The starting design was an antibody Fv modelled against phosphopantetheine adenylyltransferase from Porphyromonas, an enzyme of coenzyme A biosynthesis. It sat across a helix and a neighbouring loop of the target, with VH chiefly on the helix and VL on the loop. All structures and binding effects described here were computed, and none was measured.

Target sequence: MRIAMYAGSFDPFTRGHADIVERGLNIFDKLIIAIGVNESKRPLFTPEQRLRQISNYYHENKDIEICIFDGLTVEFARQKNANFLLRGVRSSTDMEYERTLADLNKQIAGMETVLLPARQQLTHISSTVVRELLHFGADVSKFLPENFDLKSF

Starting design: VH: EVQLVESGGGLVQPGRSLRLSCTASGFTFSRYDMSWVRQAPGKGLEWVAEIQIEAFGAHTEYAESVKGRFTISRDDSKSIVYLQMNSLRTEDTALYYCTRVDIDFDRKRDGQYSYLDVWGKGTTVTVSS VL: DIQMTQSPSSVSASVGDRVTITCRASQSISSALNWYQQKPGKAPKLLIYAASKLQSGVPSRFSGSGSGTDFTLTISSLQPEDFASYFCQQSYTYRMTFGGGTKVEME

Predicted structure:
Amino acid sequence: MRIAMYAGSFDPFTRGHADIVERGLNIFDKLIIAIGVNESKRPLFTPEQRLRQISNYYHENKDIEICIFDGLTVEFARQKNANFLLRGVRSSTDMEYERTLADLNKQIAGMETVLLPARQQLTHISSTVVRELLHFGADVSKFLPENFDLKSF
Amino acid sequence: EVQLVESGGGLVQPGRSLRLSCTASGFTFSRYDMSWVRQAPGKGLEWVAEIQIEAFGAHTEYAESVKGRFTISRDDSKSIVYLQMNSLRTEDTALYYCTRVDIDFDRKRDGQYSYLDVWGKGTTVTVSS
Amino acid sequence: DIQMTQSPSSVSASVGDRVTITCRASQSISSALNWYQQKPGKAPKLLIYAASKLQSGVPSRFSGSGSGTDFTLTISSLQPEDFASYFCQQSYTYRMTFGGGTKVEME
């Protein structure tokens, strides 16, 4: 059984993230979407709010588990019996960063990382863009998965 | 024209309270986080407190040196930010600046960067026996 | 809280000189570093945000660089109006912190 962990802040979860999840499920038997706690920054949504948003969207998919984690991604992946880390890449700068992190995670825990390049039509979508639009009160529906509810509380 | 005007400073004895006000004009007040920064005589700058916009819950944060004693609040209908200063100490003596917090949503670096883009002239608080 | 160490504490310079001010964070702050100028008796003025972005209306002789822990403000050719104090400030955490300042004064 091939289990991959897709870790990130997901503040909020976007259509770009959903594309990586869909493509990941064509490669892996199960995906764990792991929401990281960032103690250094205050997010737009709390980890619990993000958990509920993503869980509501995927609640009927038995091949997807959503969790909150704190600490090293590779250690949490080992605890959850994930065999792989899954990451998306939108730029050459992302690639350099992710390669360095993947090498480190291989050294620490022997954990392989699978990198998926973002689809060209989705490279402009990021949580930062969505947060900017929300800050100015703009409609963000085009950047979110279809029928994704930011206010499922 | 964007302006921030502080008021409410003065001379007070240690242990007493003072309330500072900052009146904003020339911009949509409800869209900006607001902050207080102080500068003791002849010293550098010290961030004191910040309050988020109401749309994101008006969350507050404080410097450790003032936490539990100072309270920041805002009234969007009047475009005013307040700093209630309780249990004042001599080390609270400073020029207090009201500041506007702006955010750069940098898509290339996928980052969110805050900075203090507008400053008032400040109001002086002197805590002395 | 993140400690910001600014150096030098003062520098004597002449009009036309290149002036470099450094700022070091006690931990990585990515590019969340701002620079402010303060003239005597005046409020601080934003110069640079996000490590390298020039605020509107600020002369192009000012530039910022760095990421992570080490940051630099450069004035390429000092002008008479640039004699002032300069402060760095991290905005990586909600609890912002300032460097101790650098006074740029006439030689």

Numbering is sequential along each chain, and residues without a VH or VL label belong to the target. From CDR-H3, VH F105 lay against T128, R131, E132 and H135 of the helix. VH R107 and VH D110 formed salt bridges with E132 and R90, respectively, and VH Q112 hydrogen-bonded to R131. VH F56 in CDR-H2 rested on L44, L134 and H135, while CDR-L3 covered S40, K41 and R42. Each trial was compared with the template, the best design up to that point.

Trial 1 changed Y to L at position 92 of VL, in CDR-L3, and was predicted to be harmless but no better. The tyrosine had packed against S40 and K41, whereas leucine only grazed them and R42. New packing elsewhere, including VH F56 on F45, may have offset the loss. The template was kept.

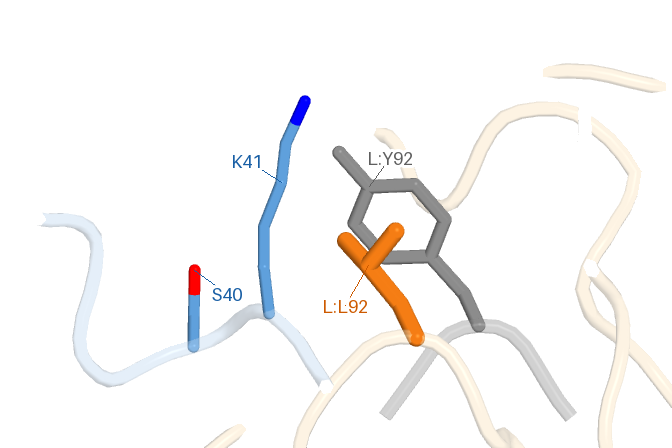
Y to L at VL position 92 beside S40 and K41, with the old side chain gray, the new one orange and target residues blue. Dashes in these pictures mark polar contacts in a single prediction; the text goes by what most predictions agree on, which may be fewer bonds.

Trial 2, F to V at position 105 of VH, was expected to reduce affinity sharply. The phenylalanine had spanned the helix from T128 to H135, and with valine the antibody could not be placed reliably. A short, branched side chain probably could not cover that surface.

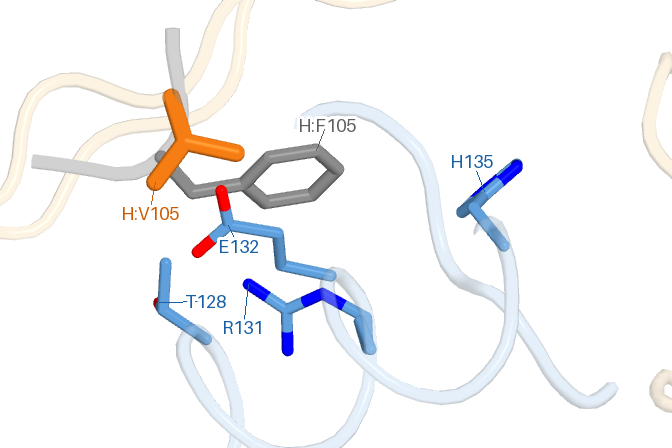
F to V at VH position 105, with T128, R131, E132 and H135.

In trial 3, D to K at position 33 of VH, in CDR-H1, was favored by the calculation and entered the template. The aspartate had made no stable contact, and the lysine sat near the like-charged R42, so its own contacts did not explain the gain. A wider adjustment may have been responsible. VH F56 gained packing on F45 and a backbone hydrogen bond to Q49, and VH Q112 bonded to the R42 backbone, although some packing on T128, V129 and H135 was lost.

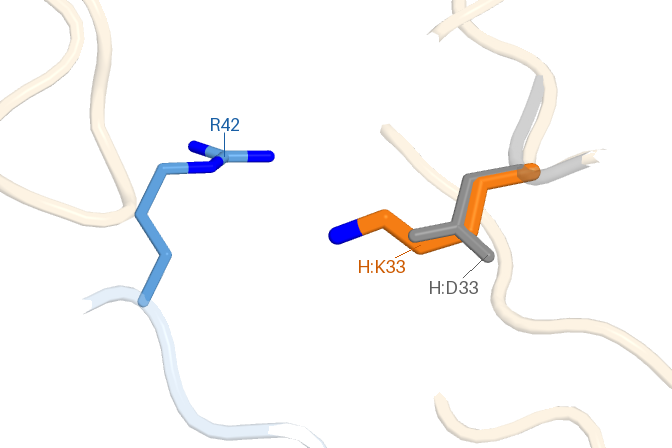
D to K at VH position 33 near R42, with the old binder laid onto the new pose.

Trial 4 combined I to N at position 103 of VH with M to Q at position 96 of VL and was strongly disfavored. The CDR-H3 isoleucine had brushed H135, and the CDR-L3 methionine had lain against R42. No dependable pose emerged, perhaps because amides are costlier to bury than nonpolar groups, but neither change was tested alone.

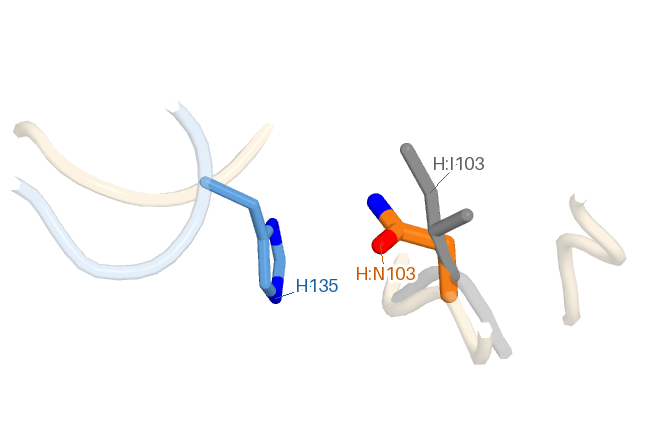
I to N at VH position 103 near H135, with the variant laid onto the earlier pose.

Trial 5 made two VH changes, F to M at position 56 and Q to D at position 112, and was predicted to be very harmful. The ring had occupied a hydrophobic patch of L44, F45 and L134, while the glutamine had linked R131 and the R42 backbone through hydrogen bonds. The variant's binding mode was uncertain, and either loss could have been the cause.

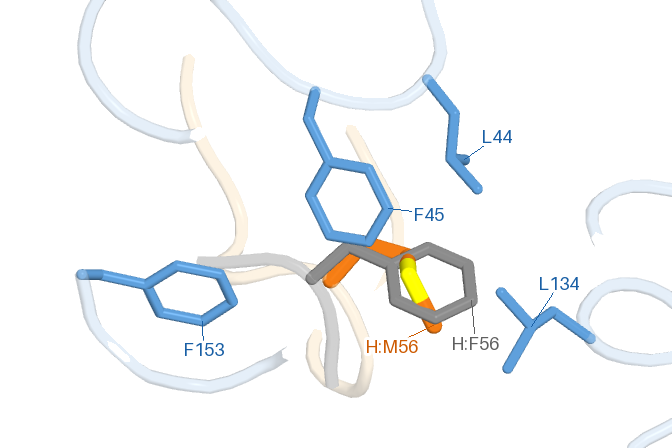
F to M at VH position 56, with L44, F45, L134 and F153.

Trial 6, S to E at position 30 of VL, left predicted affinity about the same and was not retained. The CDR-L1 serine had no steady partner, and glutamate only skimmed K41, apparently too loosely for the opposite charges to matter.

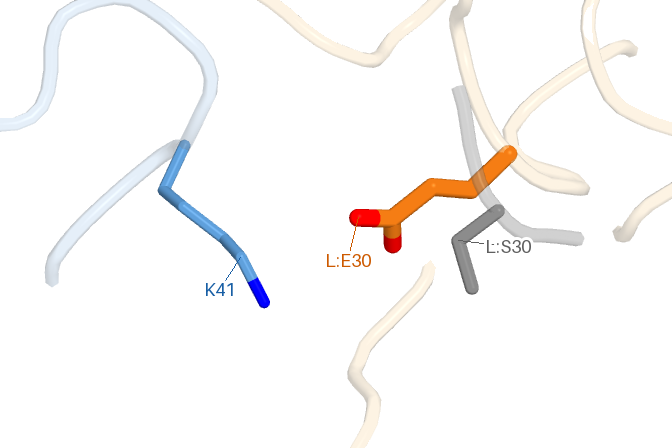
S to E at VL position 30, with K41.

The calculation treated trial 7, Y to E at position 94 of VL, as neutral, and the template stood. Both residues made a backbone hydrogen bond to R42, and glutamate also leaned on P43. A main-chain bond needs no particular side chain, which may explain the tolerance.

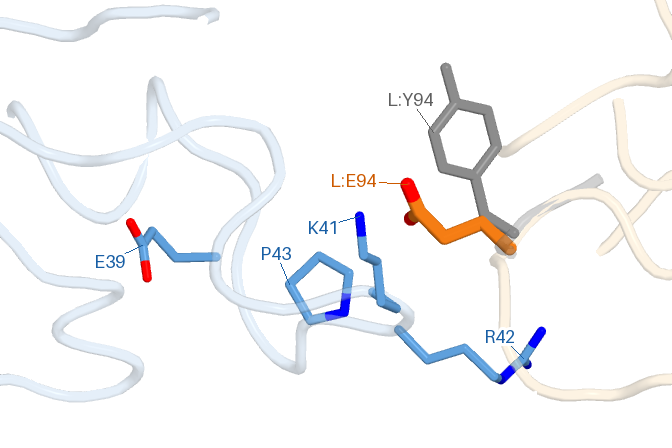
Y to E at VL position 94, with E39, K41, R42 and P43.

In trial 8, R to K at position 31 of VH was predicted to make little difference and was not adopted. The CDR-H1 arginine had lightly touched H135 and F136, whereas lysine held no lasting contact, suggesting that those touches contributed little.

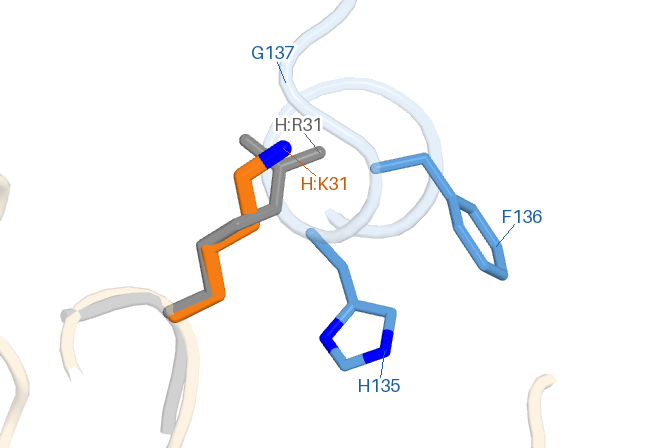
R to K at VH position 31, with H135, F136 and G137.

Trial 9 changed Q to R at position 112 of VH, and a large loss of affinity was expected. The neutral amide had bonded to R131 and the R42 backbone, but the variant found no convincing pose. A longer, positive side chain was probably a poor fit between two target arginines.

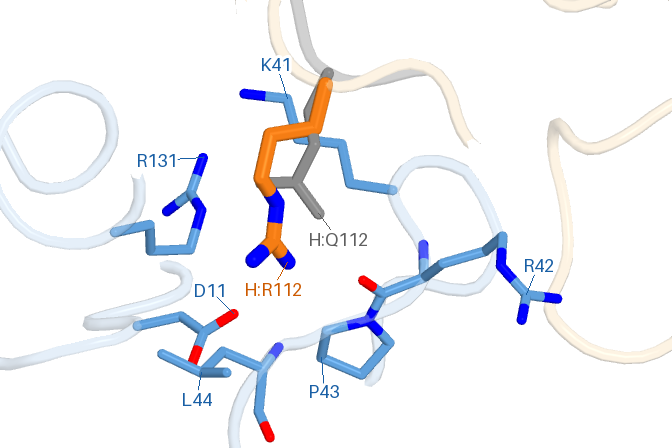
Q to R at VH position 112, laid onto the earlier pose among target residues including K41, R42 and R131.

Trial 10 paired Y to V at position 92 with Y to W at position 94, both in VL, and was heavily disfavored by the calculation. The tyrosines had supplied packing on S40 and the backbone bond to R42, and the variant could not be positioned with confidence. Each site had tolerated another residue, so valine's branching, tryptophan's bulk or their combination may have distorted CDR-L3.

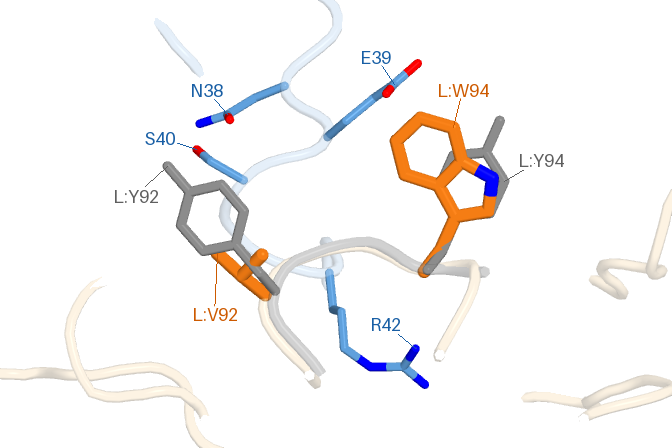
Y to V at VL position 92 and Y to W at VL position 94, laid onto the earlier pose beside N38, E39, S40 and R42.

Trial 11, Q to M at position 112 of VH, was predicted to be severely harmful. Methionine resembles glutamine in size but cannot reproduce its hydrogen bonds to R131 and R42, and no reliable pose resulted. Together with the arginine variant, this pointed to a need for the neutral amide.

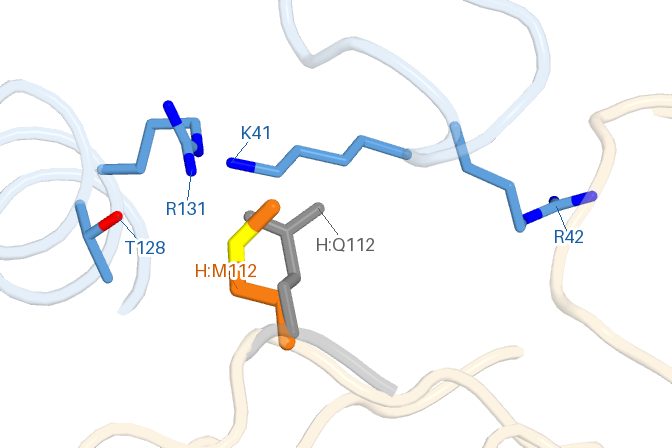
Q to M at VH position 112, laid onto the earlier pose beside K41, R42, T128 and R131.

In trial 12, G to S at position 111 of VH was expected to enhance affinity and was carried forward. Glycine had made no steady contact, and serine only brushed T128. However, VH R107 regained packing on V129, VH Q112 settled against R131, and VL T93 returned to S40. Serine may have helped indirectly by restricting the flexibility of CDR-H3.

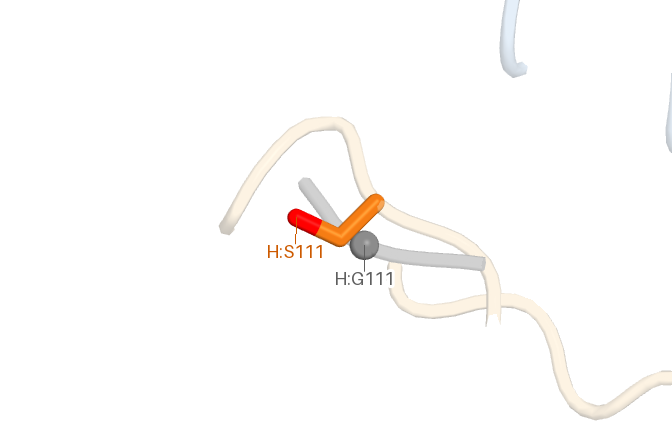
G to S at VH position 111, with no target residue close enough to be drawn.

Trial 13 joined K to W at position 33 and F to M at position 56, both in VH, and fared far worse in the calculation. It put a bulky ring in place of the lysine near R42 and removed the ring from L44, F45 and L134, leaving the pose unresolved. The methionine was shared with trial 5, which cast suspicion on it without isolating its effect.

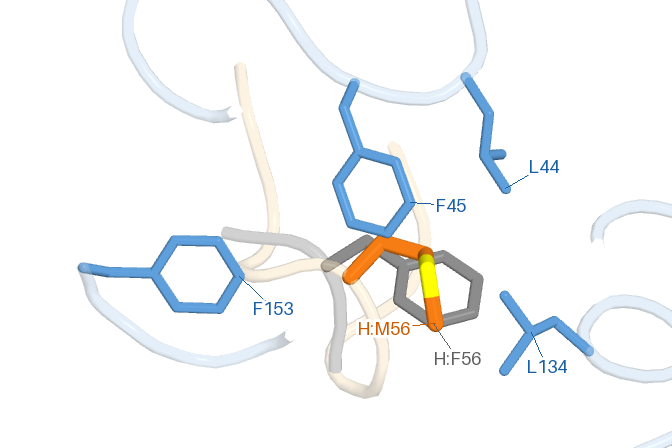
F to M at VH position 56, beside L44, F45, L134 and F153.

Trial 14, F to E at position 105 of VH, was expected to reduce affinity greatly. The ring had covered R131, E132 and H135, and the variant had no trustworthy placement. Repulsion from E132 was possible, but the similar result with valine made lost aromatic packing the likelier common cause.

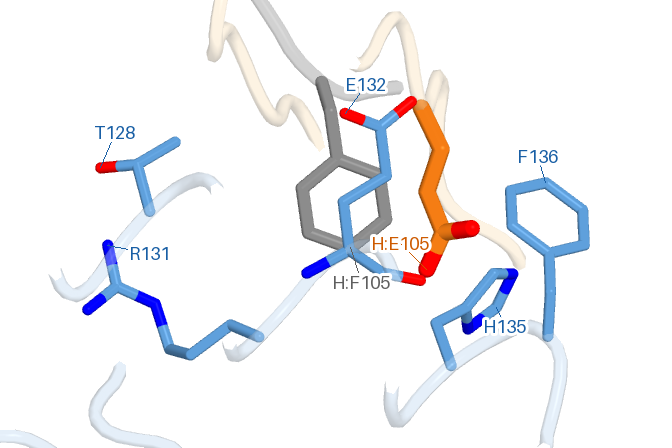
F to E at VH position 105, laid onto the earlier pose beside T128, R131, E132, H135 and F136.

Trial 15 combined A to E at position 55 of VH with S to E at position 30 of VL; the pair was predicted to be helpful, and both entered the template. The CDR-H2 alanine had scarcely reached K151 and F153, whereas glutamate packed against K151 and formed a salt bridge with it. VH R31 also gained a hydrogen bond to the L134 backbone, and VH I103 packed against H135. VL position 30 made no stable contact before or after, and its change had been neutral in trial 6, so VH E55 was the more plausible contributor.

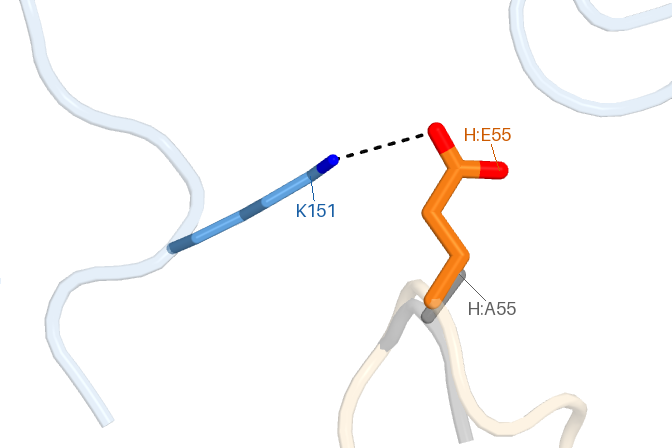
A to E at VH position 55, with K151.

In trial 16, S to M at position 111 and S to R at position 114, both in CDR-H3 of VH, were strongly disfavored. Methionine lay against K41 where serine had grazed T128. Arginine still packed against R42 but replaced a hydrogen bond to it with a like charge. VH I103 also lost H135, and VL T93 lost its backbone bond to R42. Repulsion or crowding may have contributed, but the two changes were not separated.

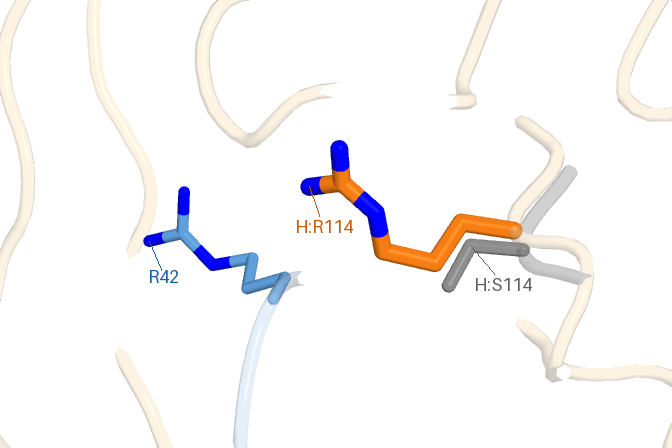
S to R at VH position 114, with R42.

The best design overall came from trial 15 and was predicted to be far better than the start. It carried VH K33, VH E55, VH S111 and VL E30.

Final design: VH: EVQLVESGGGLVQPGRSLRLSCTASGFTFSRYKMSWVRQAPGKGLEWVAEIQIEEFGAHTEYAESVKGRFTISRDDSKSIVYLQMNSLRTEDTALYYCTRVDIDFDRKRDSQYSYLDVWGKGTTVTVSS VL: DIQMTQSPSSVSASVGDRVTITCRASQSIESALNWYQQKPGKAPKLLIYAASKLQSGVPSRFSGSGSGTDFTLTISSLQPEDFASYFCQQSYTYRMTFGGGTKVEME

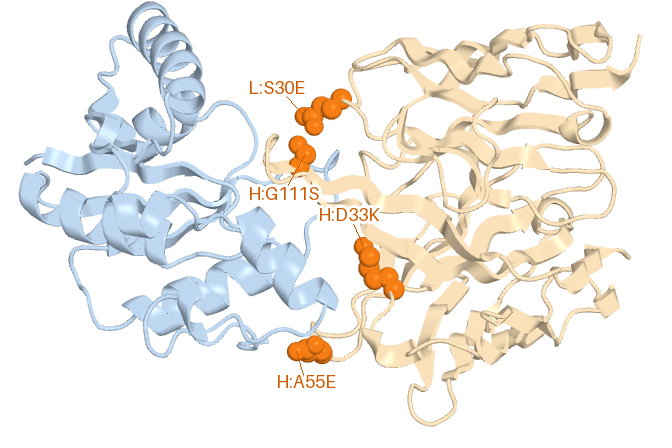
The final complex, with the target pale blue, the binder pale orange and side chains that differ from the start as orange spheres.

The predictions favored an aromatic ring at VH 105 against the helix, glutamine at VH 112 beside R131 and, less certainly, phenylalanine at VH 56 on L44, F45 and L134. Complementary charges surrounded this core: VH E55 paired with K151 and, though never varied, VH E50 with R42, VH R107 with E132 and VH D110 with R90. Serine was preferred to glycine at VH 111, and lysine to aspartate at VH 33, although the latter had no clear local explanation. VL 92 and VL 94 each tolerated a single change, but not valine and tryptophan together. The calculations argued against removing the VH rings or replacing the VH 112 amide. On the evidence of paired changes only, they also discouraged polar replacements at VH 103 and VL 96, and long side chains at VH 111 and VH 114.